Interviewer: The target is a VOC domain-containing protein from bacteria, and the binder is a nanobody. Residues are numbered sequentially along each chain.
Target sequence: MQIGHIELFVTDTAQARQFYEDVLGLEVTAVQGNGQFIWLKLADTEILLRPGLESPFISAYDQATAGLVLYTDNIDQTARTLARRGLKFQVNDGDDDCLTFTDPDGHWFQLVNPEDH
Starting nanobody, the first parent sequence: QVQLVESGGGLVQPGRSLRLSCAASGYTVSKRRMAWYRQAPGKQRELVASIRKSGTIKYADSVKGRFTISRDNGKNTVYLQMNSLKPEDTAVYYCNVLKYRYWGQGTQVTVSS

Backbone model:
Amino acid sequence: MQIGHIELFVTDTAQARQFYEDVLGLEVTAVQGNGQFIWLKLADTEILLRPGLESPFISAYDQATAGLVLYTDNIDQTARTLARRGLKFQVNDGDDDCLTFTDPDGHWFQLVNPEDH
Amino acid sequence: QVQLVESGGGLVQPGRSLRLSCAASGYTVSKRRMAWYRQAPGKQRELVASIRKSGTIKYADSVKGRFTISRDNGKNTVYLQMNSLKPEDTAVYYCNVLKYRYWGQGTQVTVSS
Repeated sequence: MQIGHIELFVTDTAQARQFYEDVLGLEVTAVQGNGQFIWLKLADTEILLRPGLESPFISAYDQATAGLVLYTDNIDQTARTLARRGLKFQVNDGDDDCLTFTDPDGHWFQLVNPEDH
Repeated sequence: QVQLVESGGGLVQPGRSLRLSCAASGYTVSKRRMAWYRQAPGKQRELVASIRKSGTIKYADSVKGRFTISRDNGKNTVYLQMNSLKPEDTAVYYCNVLKYRYWGQGTQVTVSS
């Protein structure tokens, strides 16, 4: 058994696409359903953005029901690049080595260097 | 299973020193980032010190020059040497691995005259 892809339910697929493509820099690989289903590639993983209902607001990563952990070889360089593209990181407990953020719909992410974290 | 056990807390007078220990089992302290956090009553938890796998160390501004984080790979233990203790250092101190995963139960440090 293995994860085939990840599906993210979003209230506005066009807005979500702008975030994943323009801010996170993911490649769009396919568009289906008159633009409502957007396939993205994140390294060897596929992500599907698809229509969903608005979710309750969750204010912190460790209060979310799910989180995606993104690996980078250089956390400082990656964080600077994403911030220049408009990403707003949430830093908890004054610990700027542990960077979290959401997409427009409140899906939670953590950015880490797995070799130094 | 991963376990982190803090020890070395206590009641001390201002200006004295304490050394906290975090003994790890099921986890190799040299393989990942290790951190000490503290939380005083009514305050938000804060990072005190961290040591990355690379050996890179960070300190909170409030403890720079007084506290030293270190690790002993032979004992699979991380230490926090706390010198020149102040009443403002009174808190429960927590050892942590992978901020959102493994936490110790904490050890109380009280600095009072």
When we speak of an effect on binding here, we mean a computed prediction; the structures are modelled too, and nothing has been measured. The first candidate carries R32P/R52K/K99Y. What do those residues do in the parent sequence?

Designer: Arg32, in CDR1, rests against the target's His117. Arg52, in CDR2, forms salt bridges with target Asp97 and Asp116. Lys99, in CDR3, pairs with target Asp93 and hydrogen-bonds to the backbone of target Asn92. With all three substitutions, predicted affinity falls, and the parent sequence stays. The model gives no reliable placement, so there are no new contacts to read. One possible factor is that K99Y removes a positive charge facing an acid, but the three changes can't be separated.

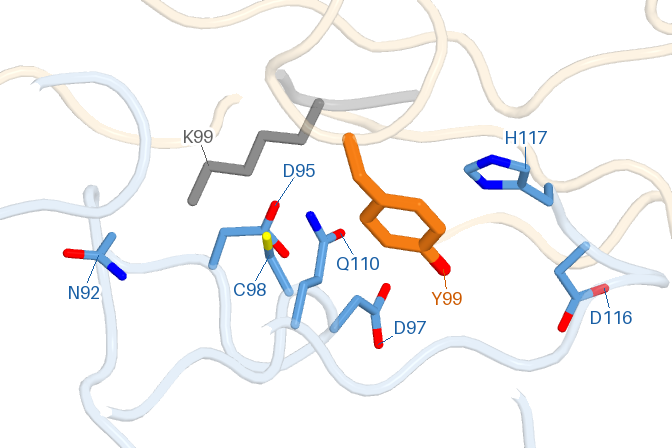
Close-up of K99Y near target Asn92, Asp97 and Asp116, with the old side chain gray, the new one orange and the target's residues blue. Only one of the repeated predictions is pictured each time, with dashes for its possible hydrogen bonds; the discussion ignores those that don't recur across predictions.

Interviewer: Next is K53N/K99Y. What is at stake?

Designer: Lys53, in CDR2, lies against target Glu115, while Lys99 has the Asp93 and Asn92 contacts just described. This pair is predicted to weaken binding, so the parent sequence is retained. Again the modelled interface is too uncertain to interpret. Both substitutions replace a lysine with a neutral residue near acidic groups, which may contribute, though neither is tested alone here.

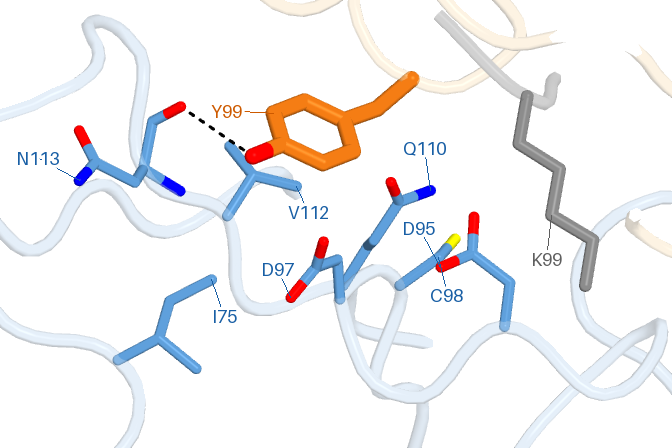
Close-up of K99Y, with target Asp95, Asp97 and Cys98 among the residues drawn.

Interviewer: Then R33N/K53G/Y100T, touching three loops at once?

Designer: Yes. Arg33, in CDR1, makes salt bridges with target Asp95 and Asp97. Lys53 touches Glu115. Tyr100, in CDR3, sits against target Tyr61, Asp62, Thr100 and Gln110 and hydrogen-bonds to Asn92. The combination is predicted to be deleterious, and the parent sequence doesn't change. No dependable pose emerges. A likely contribution is the loss of arginine's charge and tyrosine's large aromatic ring together, but the shares are unknown.

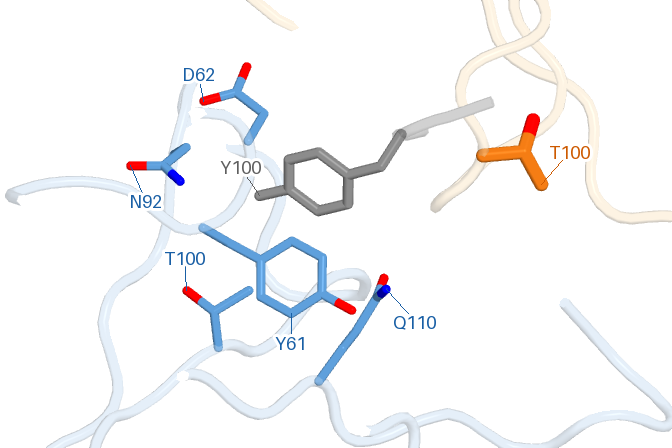
Close-up of Y100T, laid onto the parent's pose, beside target Tyr61, Asp62, Asn92, Thr100 and Gln110.

Interviewer: Now a single substitution, R32Y. Arg32 only rests against His117, correct?

Designer: Correct; it has no salt bridge in the model. Predicted affinity rises, and R32Y is carried into the parent sequence. Tyr32 still lies against target His117, and Lys53 now also reaches target Asp116. Since Arg32 had no acidic partner, its charge was probably dispensable, and an aromatic ring can suit a histidine neighbor.

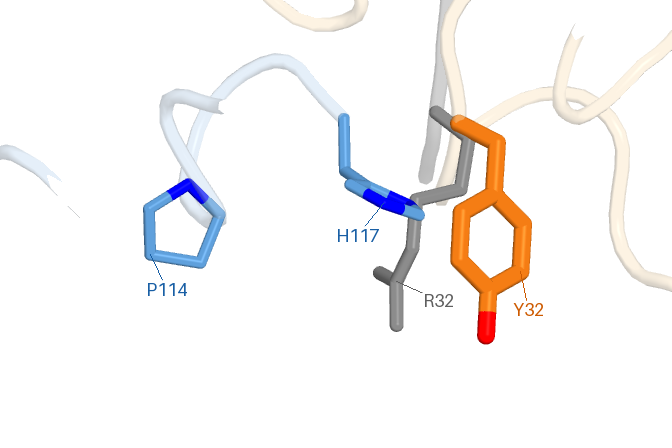
Close-up of R32Y beside target Pro114 and His117.

Interviewer: The following candidate changes position 32 again: Y32P/S50Y/R52K. What are the old contacts?

Designer: Tyr32 rests on His117. Ser50, in CDR2, only grazes target Asp97. Arg52 bridges to Asp97 and Asp116. Together the substitutions are predicted to strengthen binding, and all three join the parent sequence. Pro32 makes only slight contact with His117, but Tyr50 lies against Asp97, and Lys52 keeps its salt bridge there while giving up Asp116. Elsewhere, Arg45 gains a salt bridge with target Asp62 and Lys99 shifts onto Asp97, while Lys53 loses its links to Glu115 and Asp116. The larger Tyr50 may help by covering more surface, but no single change can be credited.

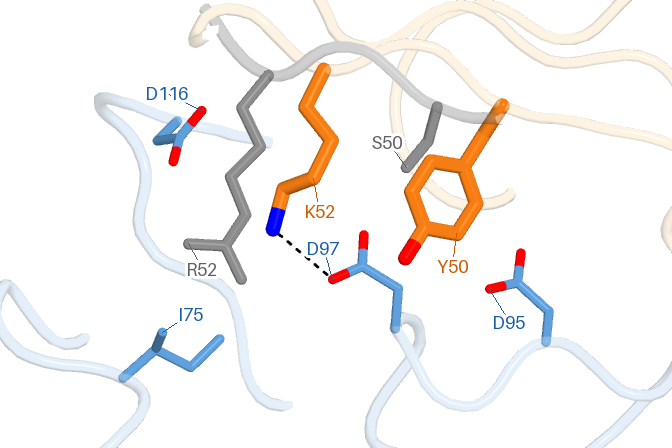
Close-up of S50Y and R52K near target Ile75, Asp95, Asp97 and Asp116.

Interviewer: Y50T then tests that new tyrosine by itself. What happens?

Designer: Tyr50 is the residue lying against target Asp97. Replacing it is predicted to diminish binding greatly, so Tyr50 stays in the parent sequence. The model offers no trustworthy contacts for Thr50. Threonine is much smaller and has no ring, so it probably can't cover the same patch.

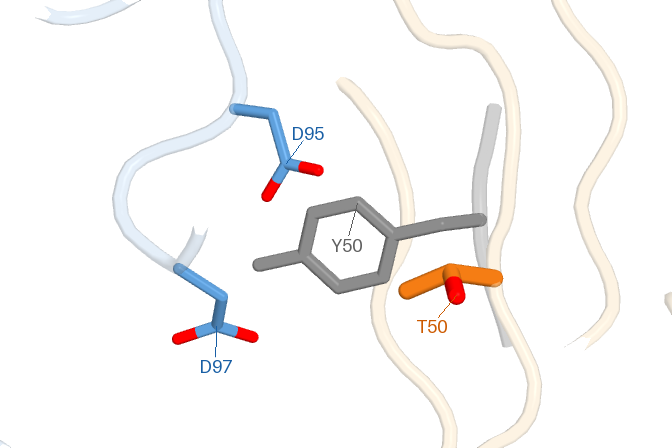
Close-up of Y50T beside target Asp95 and Asp97.

Interviewer: What about R33Y/L98G/Y100R?

Designer: In the current parent, Arg33 bridges to Asp95 and Asp97, and its backbone hydrogen-bonds with the backbone of target His117. Leu98, in CDR3, lies against His117. Tyr100 now hydrogen-bonds to Asp93 and the backbone of Asn92, and touches Cys98. Predicted affinity drops steeply, and the parent sequence holds. Tyr33 keeps only a hydrogen bond to Asp95 plus contact with Cys98; Gly98 merely brushes Asp116 and His117; Arg100 bridges to Asp62 and Asp93. New charge pairs at position 100 evidently don't rescue the candidate in the model. Losing Arg33's two salt bridges is a plausible cost, but not an isolated one.

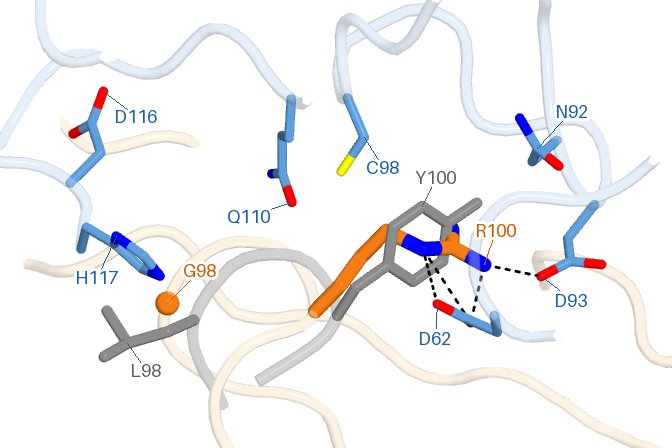
Close-up of L98G and Y100R near target Asp62, Asp93, Cys98 and His117.

Interviewer: R33S/K58V removes two positive charges. What do they face?

Designer: Arg33 faces target Asp95 and Asp97, and Lys58, in CDR2, bridges to target Asp96. The pair is predicted to be strongly deleterious, leaving the parent sequence as it was. There is no settled interface to inspect. Neither serine nor valine can form a salt bridge, which probably matters against three neighboring aspartates.

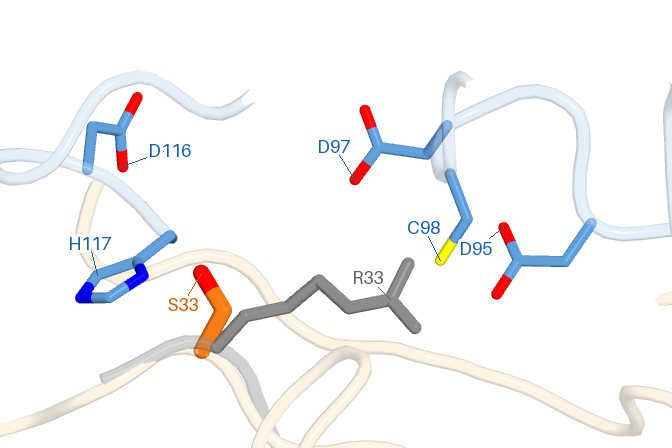
Close-up of R33S, laid onto the parent's pose, near target Asp95, Asp97 and His117.

Interviewer: And R33D/K53R/K99I?

Designer: Arg33 has the same aspartate pairing. Lys53 hydrogen-bonds to the backbone of Glu115. Lys99 bridges to Asp97, bonds to that residue's backbone, and touches Cys98 and His117. This candidate is predicted to weaken binding by a wide margin, and the parent sequence survives intact. The resulting pose is too doubtful to describe. R33D places a negative charge where the target is already negative, so repulsion is a reasonable suspect, though K99I also removes a charge.

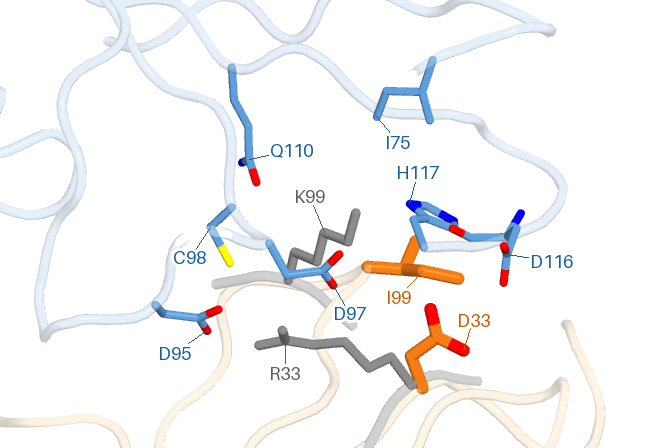
Close-up of R33D and K99I, laid onto the parent's pose, near target Asp95, Asp97 and Asp116.

Interviewer: Y100S changes one residue only. What does Tyr100 contribute beforehand?

Designer: Hydrogen bonds to Asp93 and the backbone of Asn92, and contact with Asp93 and Cys98. Predicted affinity falls heavily, so Tyr100 is kept. Ser100 has no lasting contact with the target. Lys52 does gain a salt bridge with Asp116, but Arg45 loses its bridge to Asp62 and Leu98 leaves His117. Serine is polar yet small, and probably can't span the space the tyrosine filled.

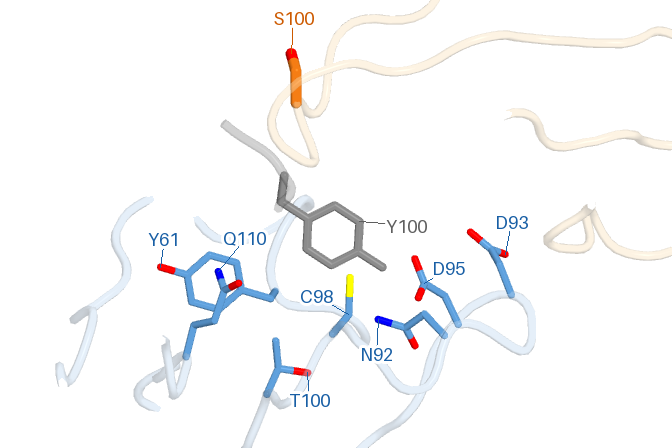
Close-up of Y100S near target Asn92, Asp93, Cys98 and Gln110.

Interviewer: V29T/L98M looks milder. Is it?

Designer: Val29, in CDR1, scarcely meets His117, while Leu98 lies against it. The pair is predicted to be beneficial, and both substitutions enter the parent sequence. Thr29 has no steady contact, and Met98 sits on His117 much as leucine did. The contacts therefore don't explain the gain, and it can't be assigned to either change.

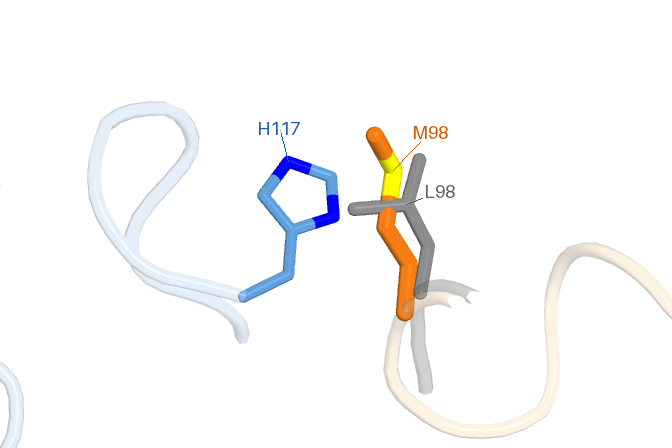
Close-up of L98M beside target His117.

Interviewer: Then R33Y/Y50M/Y100F. The last of those keeps the aromatic ring, doesn't it?

Designer: It does, but drops the hydroxyl. In the parent, Arg33 bridges to Asp95 and Asp97, Tyr50 covers Asp97, and Tyr100 bonds to Asp93 and the Asn92 backbone. The trio is predicted to diminish binding severely, and the parent sequence remains. The model yields no pose worth reading. Phenylalanine can't make hydrogen bonds through its side chain, which may hurt, but the other two changes cloud the result.

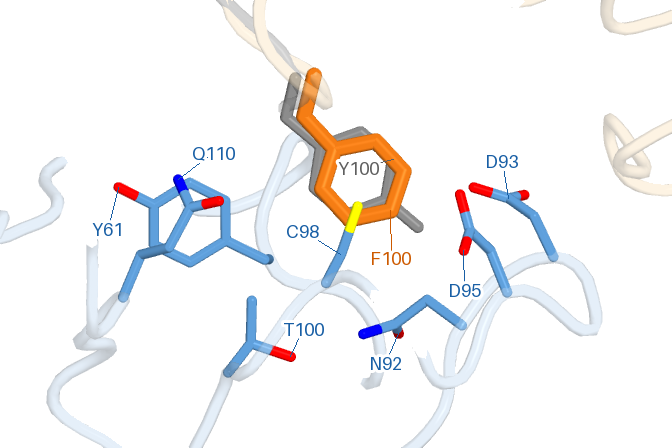
Close-up of Y100F, laid onto the parent's pose, near target Asn92, Asp93, Cys98 and Thr100.

Interviewer: K53N now comes alone. What does Lys53 touch at this stage?

Designer: Only target Asp116, which it rests against. Even so, the substitution is predicted to be markedly deleterious, and Lys53 stays in the parent sequence. Asn53 can't be placed with confidence. One modest contact doesn't account for a drop this large, so the cause is open.

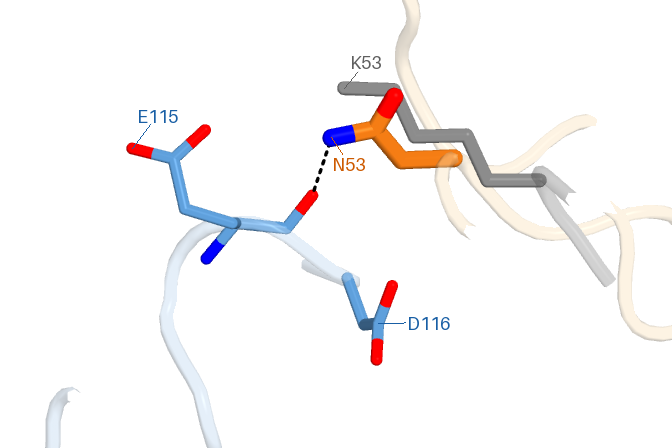
Close-up of K53N beside target Glu115 and Asp116.

Interviewer: How does P32N/Y100I fare?

Designer: Pro32 barely meets His117; Tyr100 holds its bonds to Asp93 and the Asn92 backbone. Predicted affinity plunges, and neither substitution is kept. No interface can be read from the model. Isoleucine lacks both the ring and the hydroxyl of tyrosine, a probable loss, although P32N could also play a part.

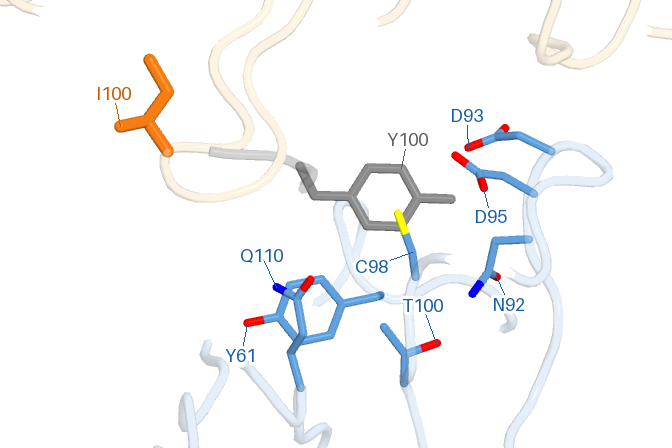
Close-up of Y100I, laid onto the parent's pose, near target Asn92, Asp93 and Thr100.

Interviewer: P32Y/M98N/R101N gathers three changes around His117. What was there?

Designer: Pro32 touches it lightly, while Met98 and Arg101, both at the CDR3 side, rest against it. The set is predicted to weaken binding substantially, so the parent sequence stands. Tyr32 still makes only light contact, Asn98 remains on His117, and Asn101 loses the target. Arg45 also loses its bridge to Asp62 and its contact with Asp93. The shorter Asn101 probably can't reach as far as arginine, but that is one change among three.

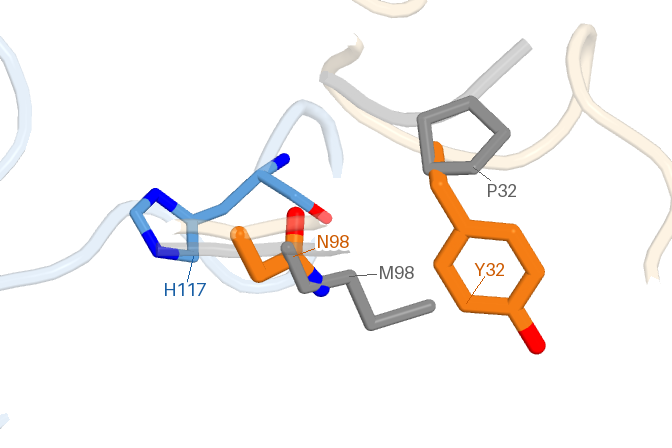
Close-up of P32Y and M98N beside target His117.

Interviewer: P32H alone, then. Could a histidine do more than that proline?

Designer: Pro32 has little contact to lose, yet predicted affinity falls, and proline is retained. His32 does gain a hydrogen bond to the backbone of target His117, and Lys52 gains a salt bridge with Asp116. Against that, Lys99 loses its contact with Asp97 and its bond to that residue's backbone. The new polar contact may not repay what shifts elsewhere.

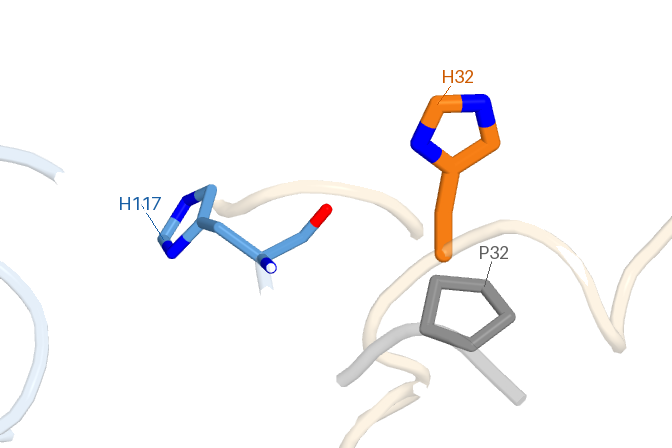
Close-up of P32H beside target His117.

Interviewer: K53N returns, now as K53N/M98G. What are the starting contacts?

Designer: Lys53 lies against Asp116 and Met98 against His117. This time the pair is predicted to boost binding, and both substitutions enter the parent sequence. Asn53 has no steady contact. Gly98 hydrogen-bonds to His117 through its own backbone, Pro32 now rests on His117, and Arg33's backbone bonds with that of Asp116 instead of His117. K53N alone was predicted to hurt, so its effect seems to depend on context. Glycine's lack of a side chain may let the loop sit differently, but the contacts don't prove it.

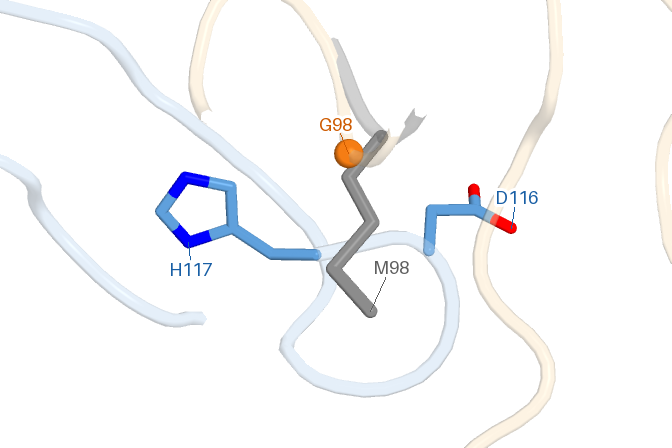
Close-up of M98G near target Asp116 and His117.

Interviewer: And R33H/Y100H?

Designer: Arg33 still bridges to Asp95 and Asp97, and Tyr100 still bonds to Asp93 and the Asn92 backbone. The double substitution is predicted to be severely deleterious, and the parent sequence is unchanged. The model finds no convincing arrangement. Histidine is shorter than arginine and usually carries little charge at neutral pH, so it is probably a poor partner for two aspartates; Y100H may add to the loss.

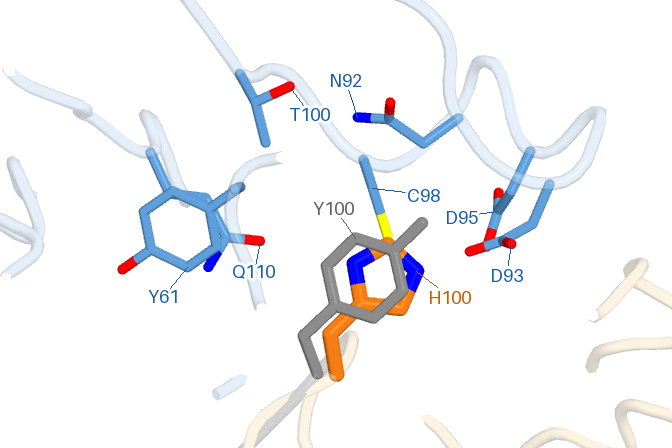
Close-up of Y100H, laid onto the parent's pose, near target Asn92, Asp93 and Thr100.

Interviewer: Where does the parent sequence end up?

Designer: It carries V29T/R32P/S50Y/R52K/K53N/L98G relative to the start, and its predicted affinity is far higher than the starting nanobody's.
Final sequence: QVQLVESGGGLVQPGRSLRLSCAASGYTTSKPRMAWYRQAPGKQRELVAYIKNSGTIKYADSVKGRFTISRDNGKNTVYLQMNSLKPEDTAVYYCNVGKYRYWGQGTQVTVSS

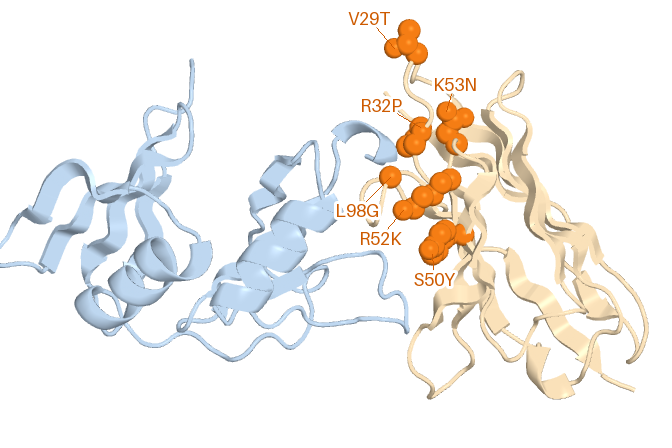
The whole final complex, with the target pale blue, the nanobody pale orange and the side chains that differ from the start as orange spheres.

Interviewer: So what does this target want from a binder?

Designer: Its site is dominated by acids: Asp93 and Asp95 to Asp97 in one loop, with Asp62 and Asp116 nearby. The predictions favor positive side chains facing them. Arg33 is the clearest case: Asn, Tyr, Ser, Asp and His all do worse there, though always alongside other changes. Lys99 and Lys58 follow the same pattern on thinner evidence, and Lys52 works in the final model, bridging to Asp97 and Asp116. Arg45 bridges to Asp62 and Asp93 but is never varied.

The predictions also favor tyrosine at two positions. At 50, threonine alone is much worse. At 100, serine alone is much worse, and Thr, Arg, Phe, Ile and His fail in combinations, which suggests that ring and hydroxyl both matter.

Around His117, a compact fit seems to suffice. Proline at 32 is predicted to beat histidine, and glycine at 98 is accepted together with Asn53, though an earlier combination containing Gly98 does badly. Positions 53 and 98 are best judged as a pair.

What to avoid, on these predictions, is a negative or neutral residue in place of Arg33, a small one in place of Tyr50 or Tyr100, and the assumption that one added contact means a better binder.